Researcher: The surface we are covering is an exposed strand near the C-terminus of a UTRA domain-containing protein, along with the side chains on either side of it. The target sequence is MSRTGGAGVTDERWTGSSTPYIESGQGDAWGKEAAERGHSGTQRILGAGSQPAPLAVAEAMGVEAGTPVVARQRLILLDGEPIEYANSYWPLGVAEGTQLAATGKIRGGAVTLLAELGYRPGAVSEDVQTRPPSKEEAEVLQLADSSEWVLTLTRTIATPDGQPYEVSVMVSPGRIGRLHYSMEVD

The starting design, a 67-residue minibinder, is SPTIEFTFFVNNPKVAIAFHKEVPKHMKEAKKEIEEKGMSDEEIAKLAAELGKELNEILAELEREAQ

Folding the sequences together gives this model.
């Protein structure tokens, strides 16, 4: 798929349809996807550790606002340009003391780590919104214009027993709004 | 367990919201079919490709309607 609404180094449109990936334990789907289109897809860990849960995250997890959670921030890049700011959150009981709480590379990927800890998806819900960026989002995504909107995708993952264990908020500039969907089968 | 992933790039907010209303329905139906039939990895890949084509057609239609 190819759409354009932006300027600068990302004036090129993405082309082609979404290609599904059917890989277990794959941690670098973005890099593969970008390379298939002749581009460099990378990511950078911006931070990790405990913080109070933002209101929307607390609501999705079914906990009180401000409840401490482990947070992990990633920046997704296309040819060195920021295209998605991802914030993932886990209850302390899930992720405290694990590689999720540190800025280092997670050997085998976050999905495999969570599975080893006993957390596998049973239900996934996704909510998509458009809104103005926060100041932090504008800085991280290098948004040049205060009128620029962002696309947000909030994903909540619960165990088969219905216990939420992961909330992720993915924010992309509106000129290249990225909607990413994932479904584990079986 | 295999994972099916799709990525779409959308630069119109109304299209993005409308498209999101369509995607979960189609993915849920596909998941149900895969699990009920006990599909092989090859069959899952084929169904995922067909689903991706269908979703791209829905996206293209929504983009056309928004112009």
């Amino acid at each position: 798929m190819s759409r354009t609404g932006g300027a600068g180094v990302t004036d090129e449109r993405w082309t082609g349809s979404s290609t599904p990936y059917i890989e277990s334990g794959q941690g670098d789907a973005w890099g593969k996807e970008a390379a298939e289109r002749g581009h460099s897809g990378t990511q950078r860990i911006l931070g990790a550790g405990s913080q109070p849960a933002p209101l929307a995250v607390a609501e999705a997890m079914g906990v009180e606002a401000g409840t401490p959670v482990v947070a992990r921030q990633r920046l997704i890049l296309l040819d060195g340009e920021p295209i998605e700011y991802a914030n993932s959150y886990w209850p302390l009981g899930v992720a405290e003391g694990t590689q999720l709480a540190a800025t280092g590379k997670i050997r085998g990927g976050a999905v495999t780590l969570l599975a080893e800890l006993g957390y596998r998806p049973g239900a996934v819900s996704e909510d998509v919104q458009t809104r103005p960026p926060s100041k932090e989002e504008a800085e991280v995504l290098q948004l040049a214009d205060s009128s620029e909107w962002v696309l947000t995708l909030t994903r909540t993952i619960a165990t088969p027993d219905g216990q939420p264990y992961e909330v992720s908020v993915m924010v992309s500039p509106g000129r290249i709004g990225r909607l990413h969907y994932s479904m584990e089968v079986d | 367990s295999p994972t099916i992933e799709f990525t779409f790039f959308v630069n119109n907010p109304k299209v993005a919201i409308a498209f999101h209303k369509e995607v979960p329905k189609h993915m849920k139906e596909a998941k149900k079919e895969i699990e009920e039939k006990g599909m092989s990895d090859e069959e899952i890949a084929k169904l995922a490709a067909e689903l991706g084509k269908e979703l791209n057609e829905i996206l293209a239609e929504l983009e056309r309607e928004a112009q």

How does it sit?

Modeller: The structures and effects on binding here all come from prediction, so they are plausible guesses rather than measurements. The binder's strand, P2 to V10, pairs antiparallel with target G177 to V185 through backbone hydrogen bonds. Its first helix lies across target V128, Y181 and M183, and its second reaches target P20 and I22.

Researcher: What does S1N do at the binder's N-terminus?

Modeller: Predicted binding is about the same. N1 keeps the serine's contact with target E184 and adds a hydrogen bond to target D186, but the pose shifts and binder T7 loses its bond to target E33. These effects may cancel. The starting design remains the current lead.

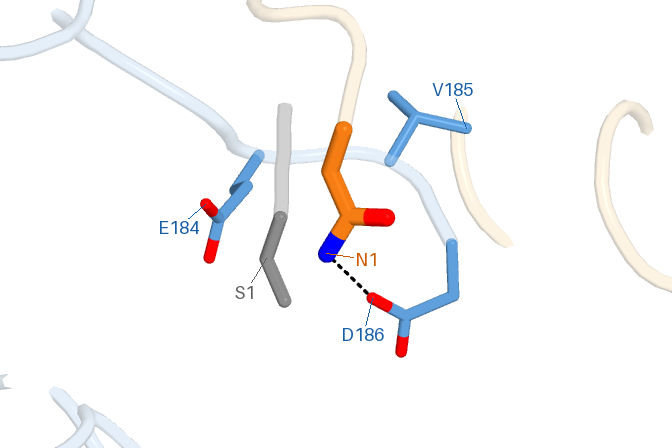
S1N beside target E184, V185 and D186, with the old side chain in gray, the new one in orange and target residues in blue, as in all the close-ups. Only one of the repeated predictions is pictured each time, with dashes for its possible hydrogen bonds; the text counts only contacts that most of the models share.

Researcher: And I4V+H20E?

Modeller: That variant is predicted to bind worse, and its pose is too uncertain to read. In the current lead, strand residue I4 rests against target I22 and M183, while H20 in the first helix hydrogen-bonds to target Y181 and the backbone of target E126. Valine would fill less space, and glutamate would put a negative charge near that acidic residue. Either could be responsible, and neither is kept.

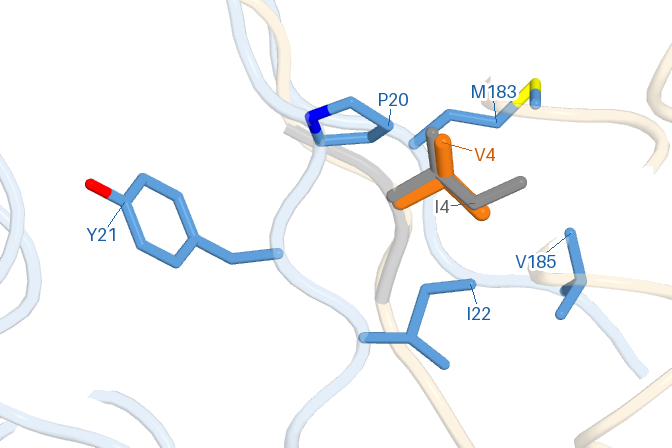
I4V near target I22, M183 and V185, with the variant laid onto the earlier design's pose.

Researcher: What about P2L+N11A, at opposite ends of the strand?

Modeller: The predicted effect is neutral. L2 preserves proline's backbone bond to target V185, but its side chain meets target I22 and S24 instead. In the loop, N11 lies against target R175, which the shorter alanine only grazes. Neither original side chain looks essential, and the current lead stands.

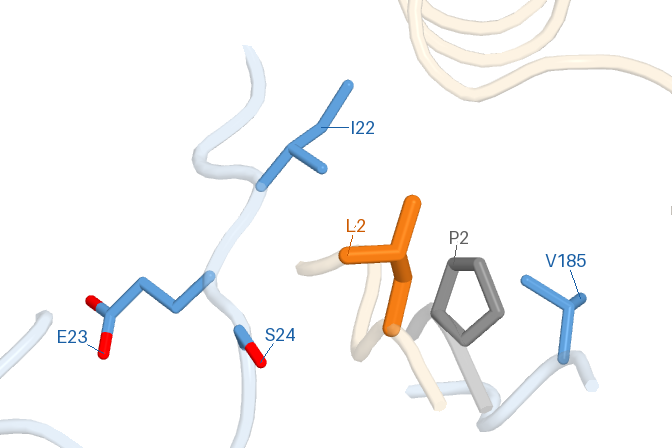
P2L with target I22, E23, S24 and V185.

Researcher: How does F9L+K31Q fare?

Modeller: It is predicted to bind about as well, so it is not carried forward. Binder F9 sits among target W14, W30, I83, I176 and R178. Leucine loses target W30 and I83 but keeps the rest, suggesting that a smaller hydrophobe can serve. In the first helix, Q31 copies lysine's contact with target M183 and its bond to the backbone of target E184, so the charge seems dispensable.

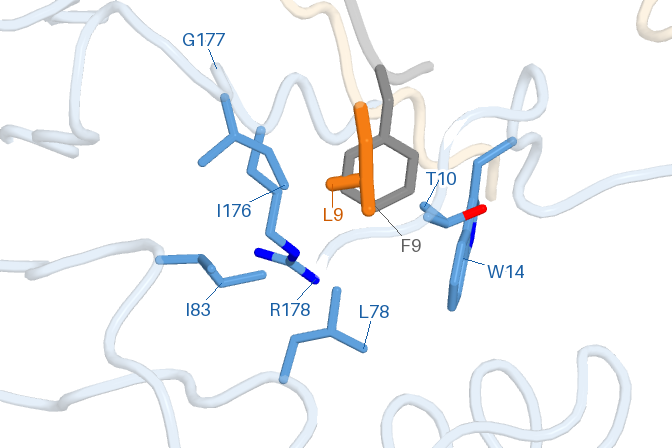
F9L among target W14, I83, I176 and R178.

Researcher: Suppose the strand carries E5S+F9K.

Modeller: The pair is predicted to destabilize the complex, with no reliable pose, and is dropped. Binder E5 lies against target Y21 and S182 and hydrogen-bonds to target H180, which serine may be too short to reach. K9 would bring a positive charge into a largely hydrophobic site beside target R178. That looks costly, though this variant cannot separate the changes.

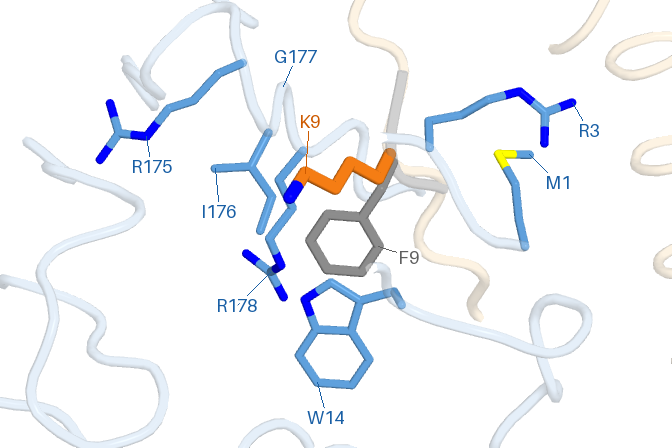
F9K near target W14, I176 and R178, with the variant laid onto the earlier design's pose.

Researcher: What happens with H20W+L59V?

Modeller: There is a predicted loss, and the binder's placement is doubtful. Tryptophan may be too bulky for histidine's spot among target E126, V128 and Y181, and it could not reproduce the same hydrogen bonding. Binder L59, in the second helix, has no lasting contact with the target, so valine would presumably act through the binder's own fold. We keep the current lead.

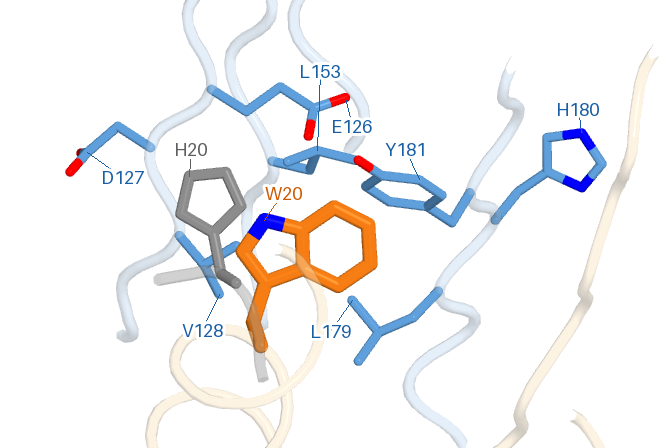
H20W beside target E126, V128 and Y181.

Researcher: And a tyrosine in each helix, K31Y+I44Y?

Modeller: This is predicted to bind worse and is set aside. Binder K31 runs alongside target M183 to the backbone of E184, while binder I44 touches target I22 and V185. Rigid rings might crowd this end of the interface, but without a trustworthy pose that is only an inference.

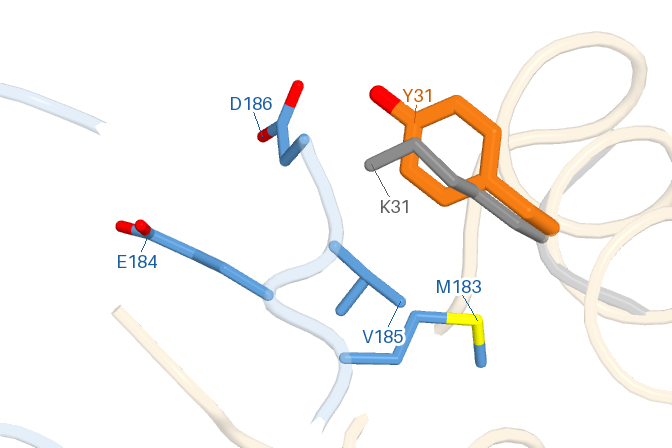
K31Y near target M183, E184 and V185, with the variant laid onto the earlier design's pose.

Researcher: Does A49G matter?

Modeller: Predicted binding is essentially unchanged. This alanine in the second helix only brushes target P20, and glycine gives up that touch. The contact probably contributes little, and the current lead stays.

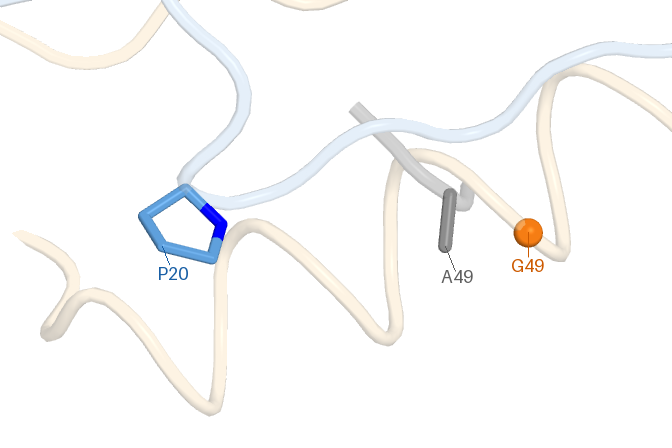
A49G near target P20.

Researcher: What about M27L+E35Q in the first helix?

Modeller: The prediction shows neither gain nor loss, so we pass over it. Binder M27 spans target Y181 and M183, whereas the shorter, branched leucine reaches only Y181. Q35 loses glutamate's bond to the backbone of target D186, and binder K31 loses its bond to target E184. Binder I4 picks up target V185, which may compensate.

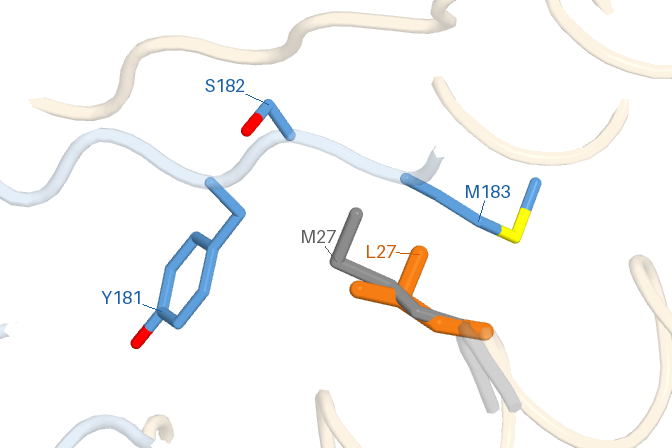
M27L beside target Y181, S182 and M183.

Researcher: And E5S on its own?

Modeller: It is predicted to stabilize the complex and becomes the current lead. Glutamate's contacts with target H180 and S182 go, but S5 forms a backbone-to-backbone hydrogen bond with target Y21, and binder T3 forms one with target E23. A small side chain may let this target loop settle against the free edge of the binder's strand. The result also points to F9K as the likely problem in the earlier pair.

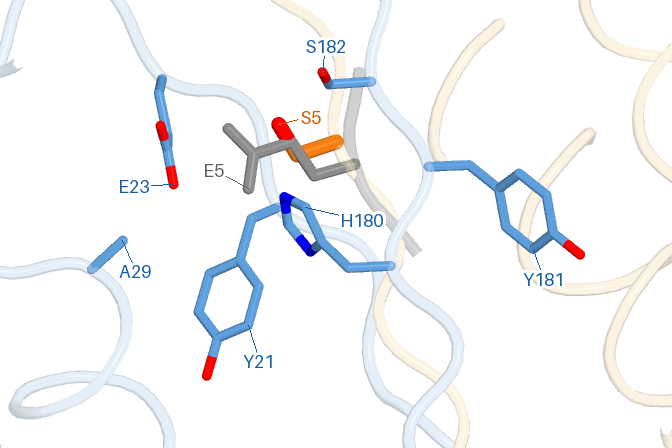
E5S with target Y21, E23, H180 and S182.

Researcher: From there, what does I17L+V23S do?

Modeller: It gives a predicted loss and is discarded. Both positions are in the first helix. L17 touches target V128, Q129 and T130 just as isoleucine does, and S23 stays against target Y181 while adding a hydrogen bond. Those contacts don't explain the result. Perhaps serine pays a price for being polar where valine offers a hydrophobic surface, or leucine's shape fits less well.

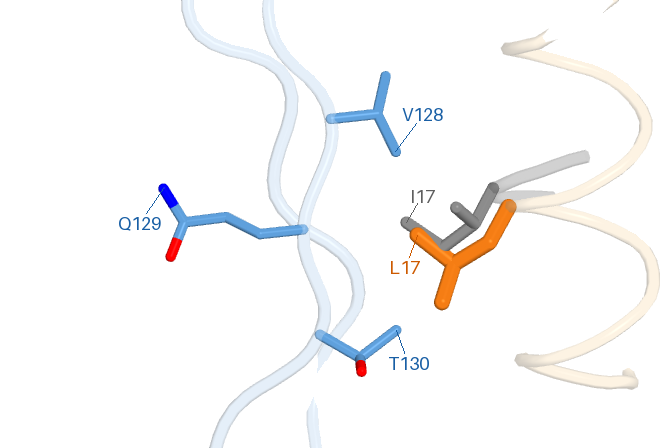
I17L against target V128, Q129 and T130.

Researcher: How about T7S+P24K?

Modeller: The predicted gain is large, and this is now the current lead. On the strand, T7 touches target E33 and R178 and hydrogen-bonds to target S18 and H180. S7 instead bonds to target E33 and R178, and binder S5 gains a bond to target S182. Binder P24 has no persistent target contact, and K24 only skims target E126. Still, replacing a mid-helix proline restores a backbone hydrogen-bond donor and could steady the helix, while the positive charge may suit that glutamate. This variant alone cannot assign the credit.

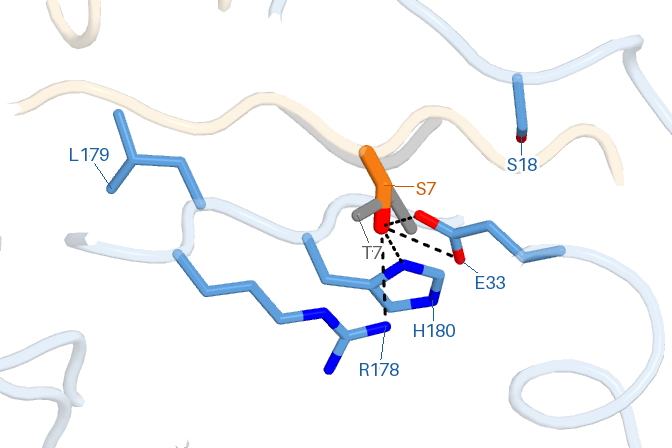
T7S with target S18, E33, R178 and H180.

Researcher: What follows from adding P2Q+V23I?

Modeller: The variant is predicted to bind better, and both changes enter the current lead. Q2 retains the backbone bond to target V185 but loses proline's side-chain contacts with target I22 and V185. I23 meets target Y181 as valine does, while binder F8 loses touch with that ring. The contacts offer no clear reason for the gain. Isoleucine may cover the ring more fully, or glutamine may suit a strand better than proline.

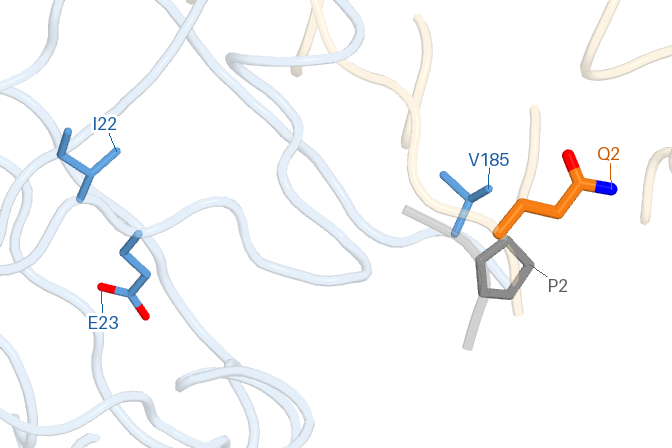
P2Q near target I22, E23 and V185.

Researcher: What if the strand's phenylalanines change, with F6L+F9W?

Modeller: That is predicted to destabilize the complex, so both phenylalanines stay. L6 keeps the backbone bond to target Y181 and adds contact with target P20. W9 gains target W14 but loses I83, and binder I4 slips off target V185. The larger ring may sit less well in its site, or leucine may support the binder's fold less well.

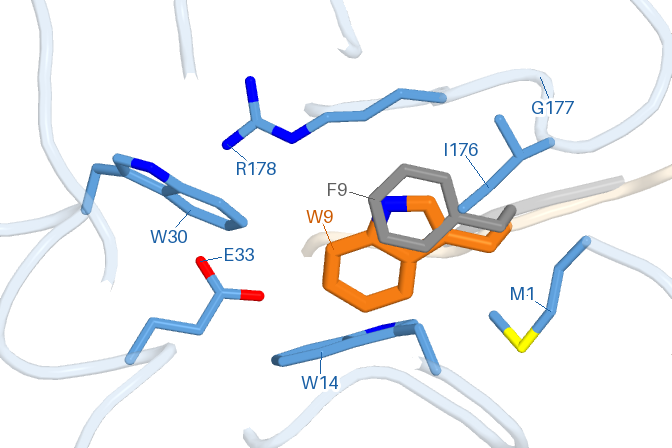
F9W among target W14, W30, I176 and R178, with the old binder laid onto the new pose.

Researcher: And V10Y+I23Q?

Modeller: Predicted binding is worse, and the current lead holds. Binder V10 touches target G177 and L179. Tyrosine reaches further, to target L151, G174 and I176, and hydrogen-bonds to the backbone of target P173. However, neighbouring binder F9 loses target I83 and I176, and binder N11 loses target R175, so the ring may displace useful contacts. Q23 still meets target Y181, but it is polar like the earlier serine, which could also account for the loss.

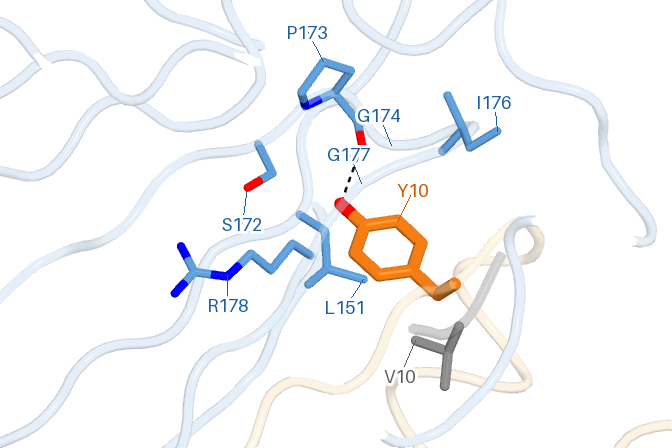
V10Y with target L151, P173, G174 and I176.

Researcher: What does restoring threonine with S7T do?

Modeller: It leaves predicted binding about level, so serine stays. T7 keeps the hydrogen bond to target E33, adds bonds to target H180 and the backbone of S18, and touches target R178, all without evident benefit. Since either residue serves here, P24K probably supplies most of the earlier large gain, although it never appears alone.

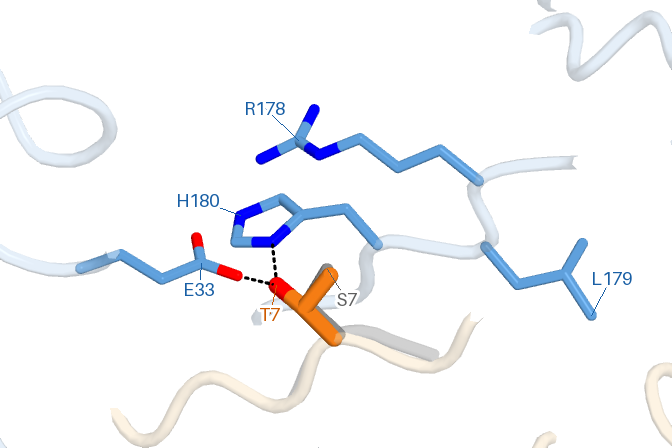
S7T beside target E33, R178 and H180, with the old binder laid onto the new pose.

Researcher: Which design comes out best overall?

Modeller: The one carrying P2Q+E5S+T7S+V23I+P24K, which is predicted to bind far better than the start and has a confidently modelled interface. Its sequence is SQTISFSFFVNNPKVAIAFHKEIKKHMKEAKKEIEEKGMSDEEIAKLAAELGKELNEILAELEREAQ

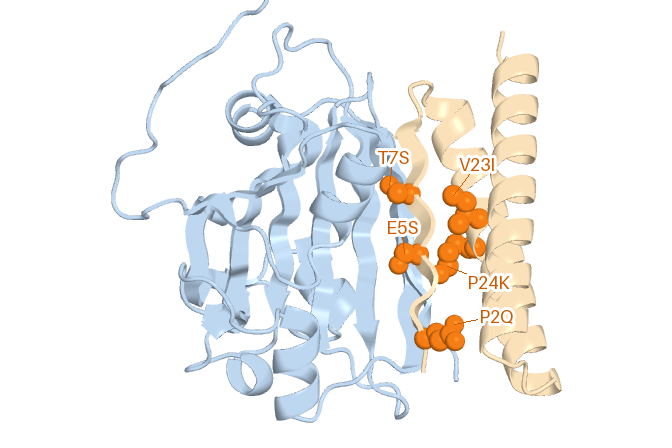
The whole final complex, with the target in pale blue, the binder in pale orange and the side chains that differ from the start as orange spheres.

Researcher: So what does this target want from a binder?

Modeller: The predictions favor a strand whose positions 2, 4, 6, 8 and 10 pair through the backbone with target V185, M183, Y181, L179 and G177. Along it, they favor a small serine at 5, serine or threonine at 7 facing target E33, and phenylalanine or leucine at 9, in the hydrophobic site by target I176. Binder I4 and V10 supply compact hydrophobic contacts near either end.

In the first helix, they favor I17 against target V128, H20 bonding to target Y181, and hydrophobic residues at 23 and 27 against the same ring. Lysine is preferred to proline at 24, probably for the helix's sake. Binder I34 and I44 cover target V185.

The likely things to avoid are a positive charge at 9, polar residues at 23, an acid at 20, and bigger rings at 9, 10, 20, 31 or 44, though each of these warnings rests on paired changes. Extra contacts or hydrogen bonds alone do not reliably bring a predicted gain.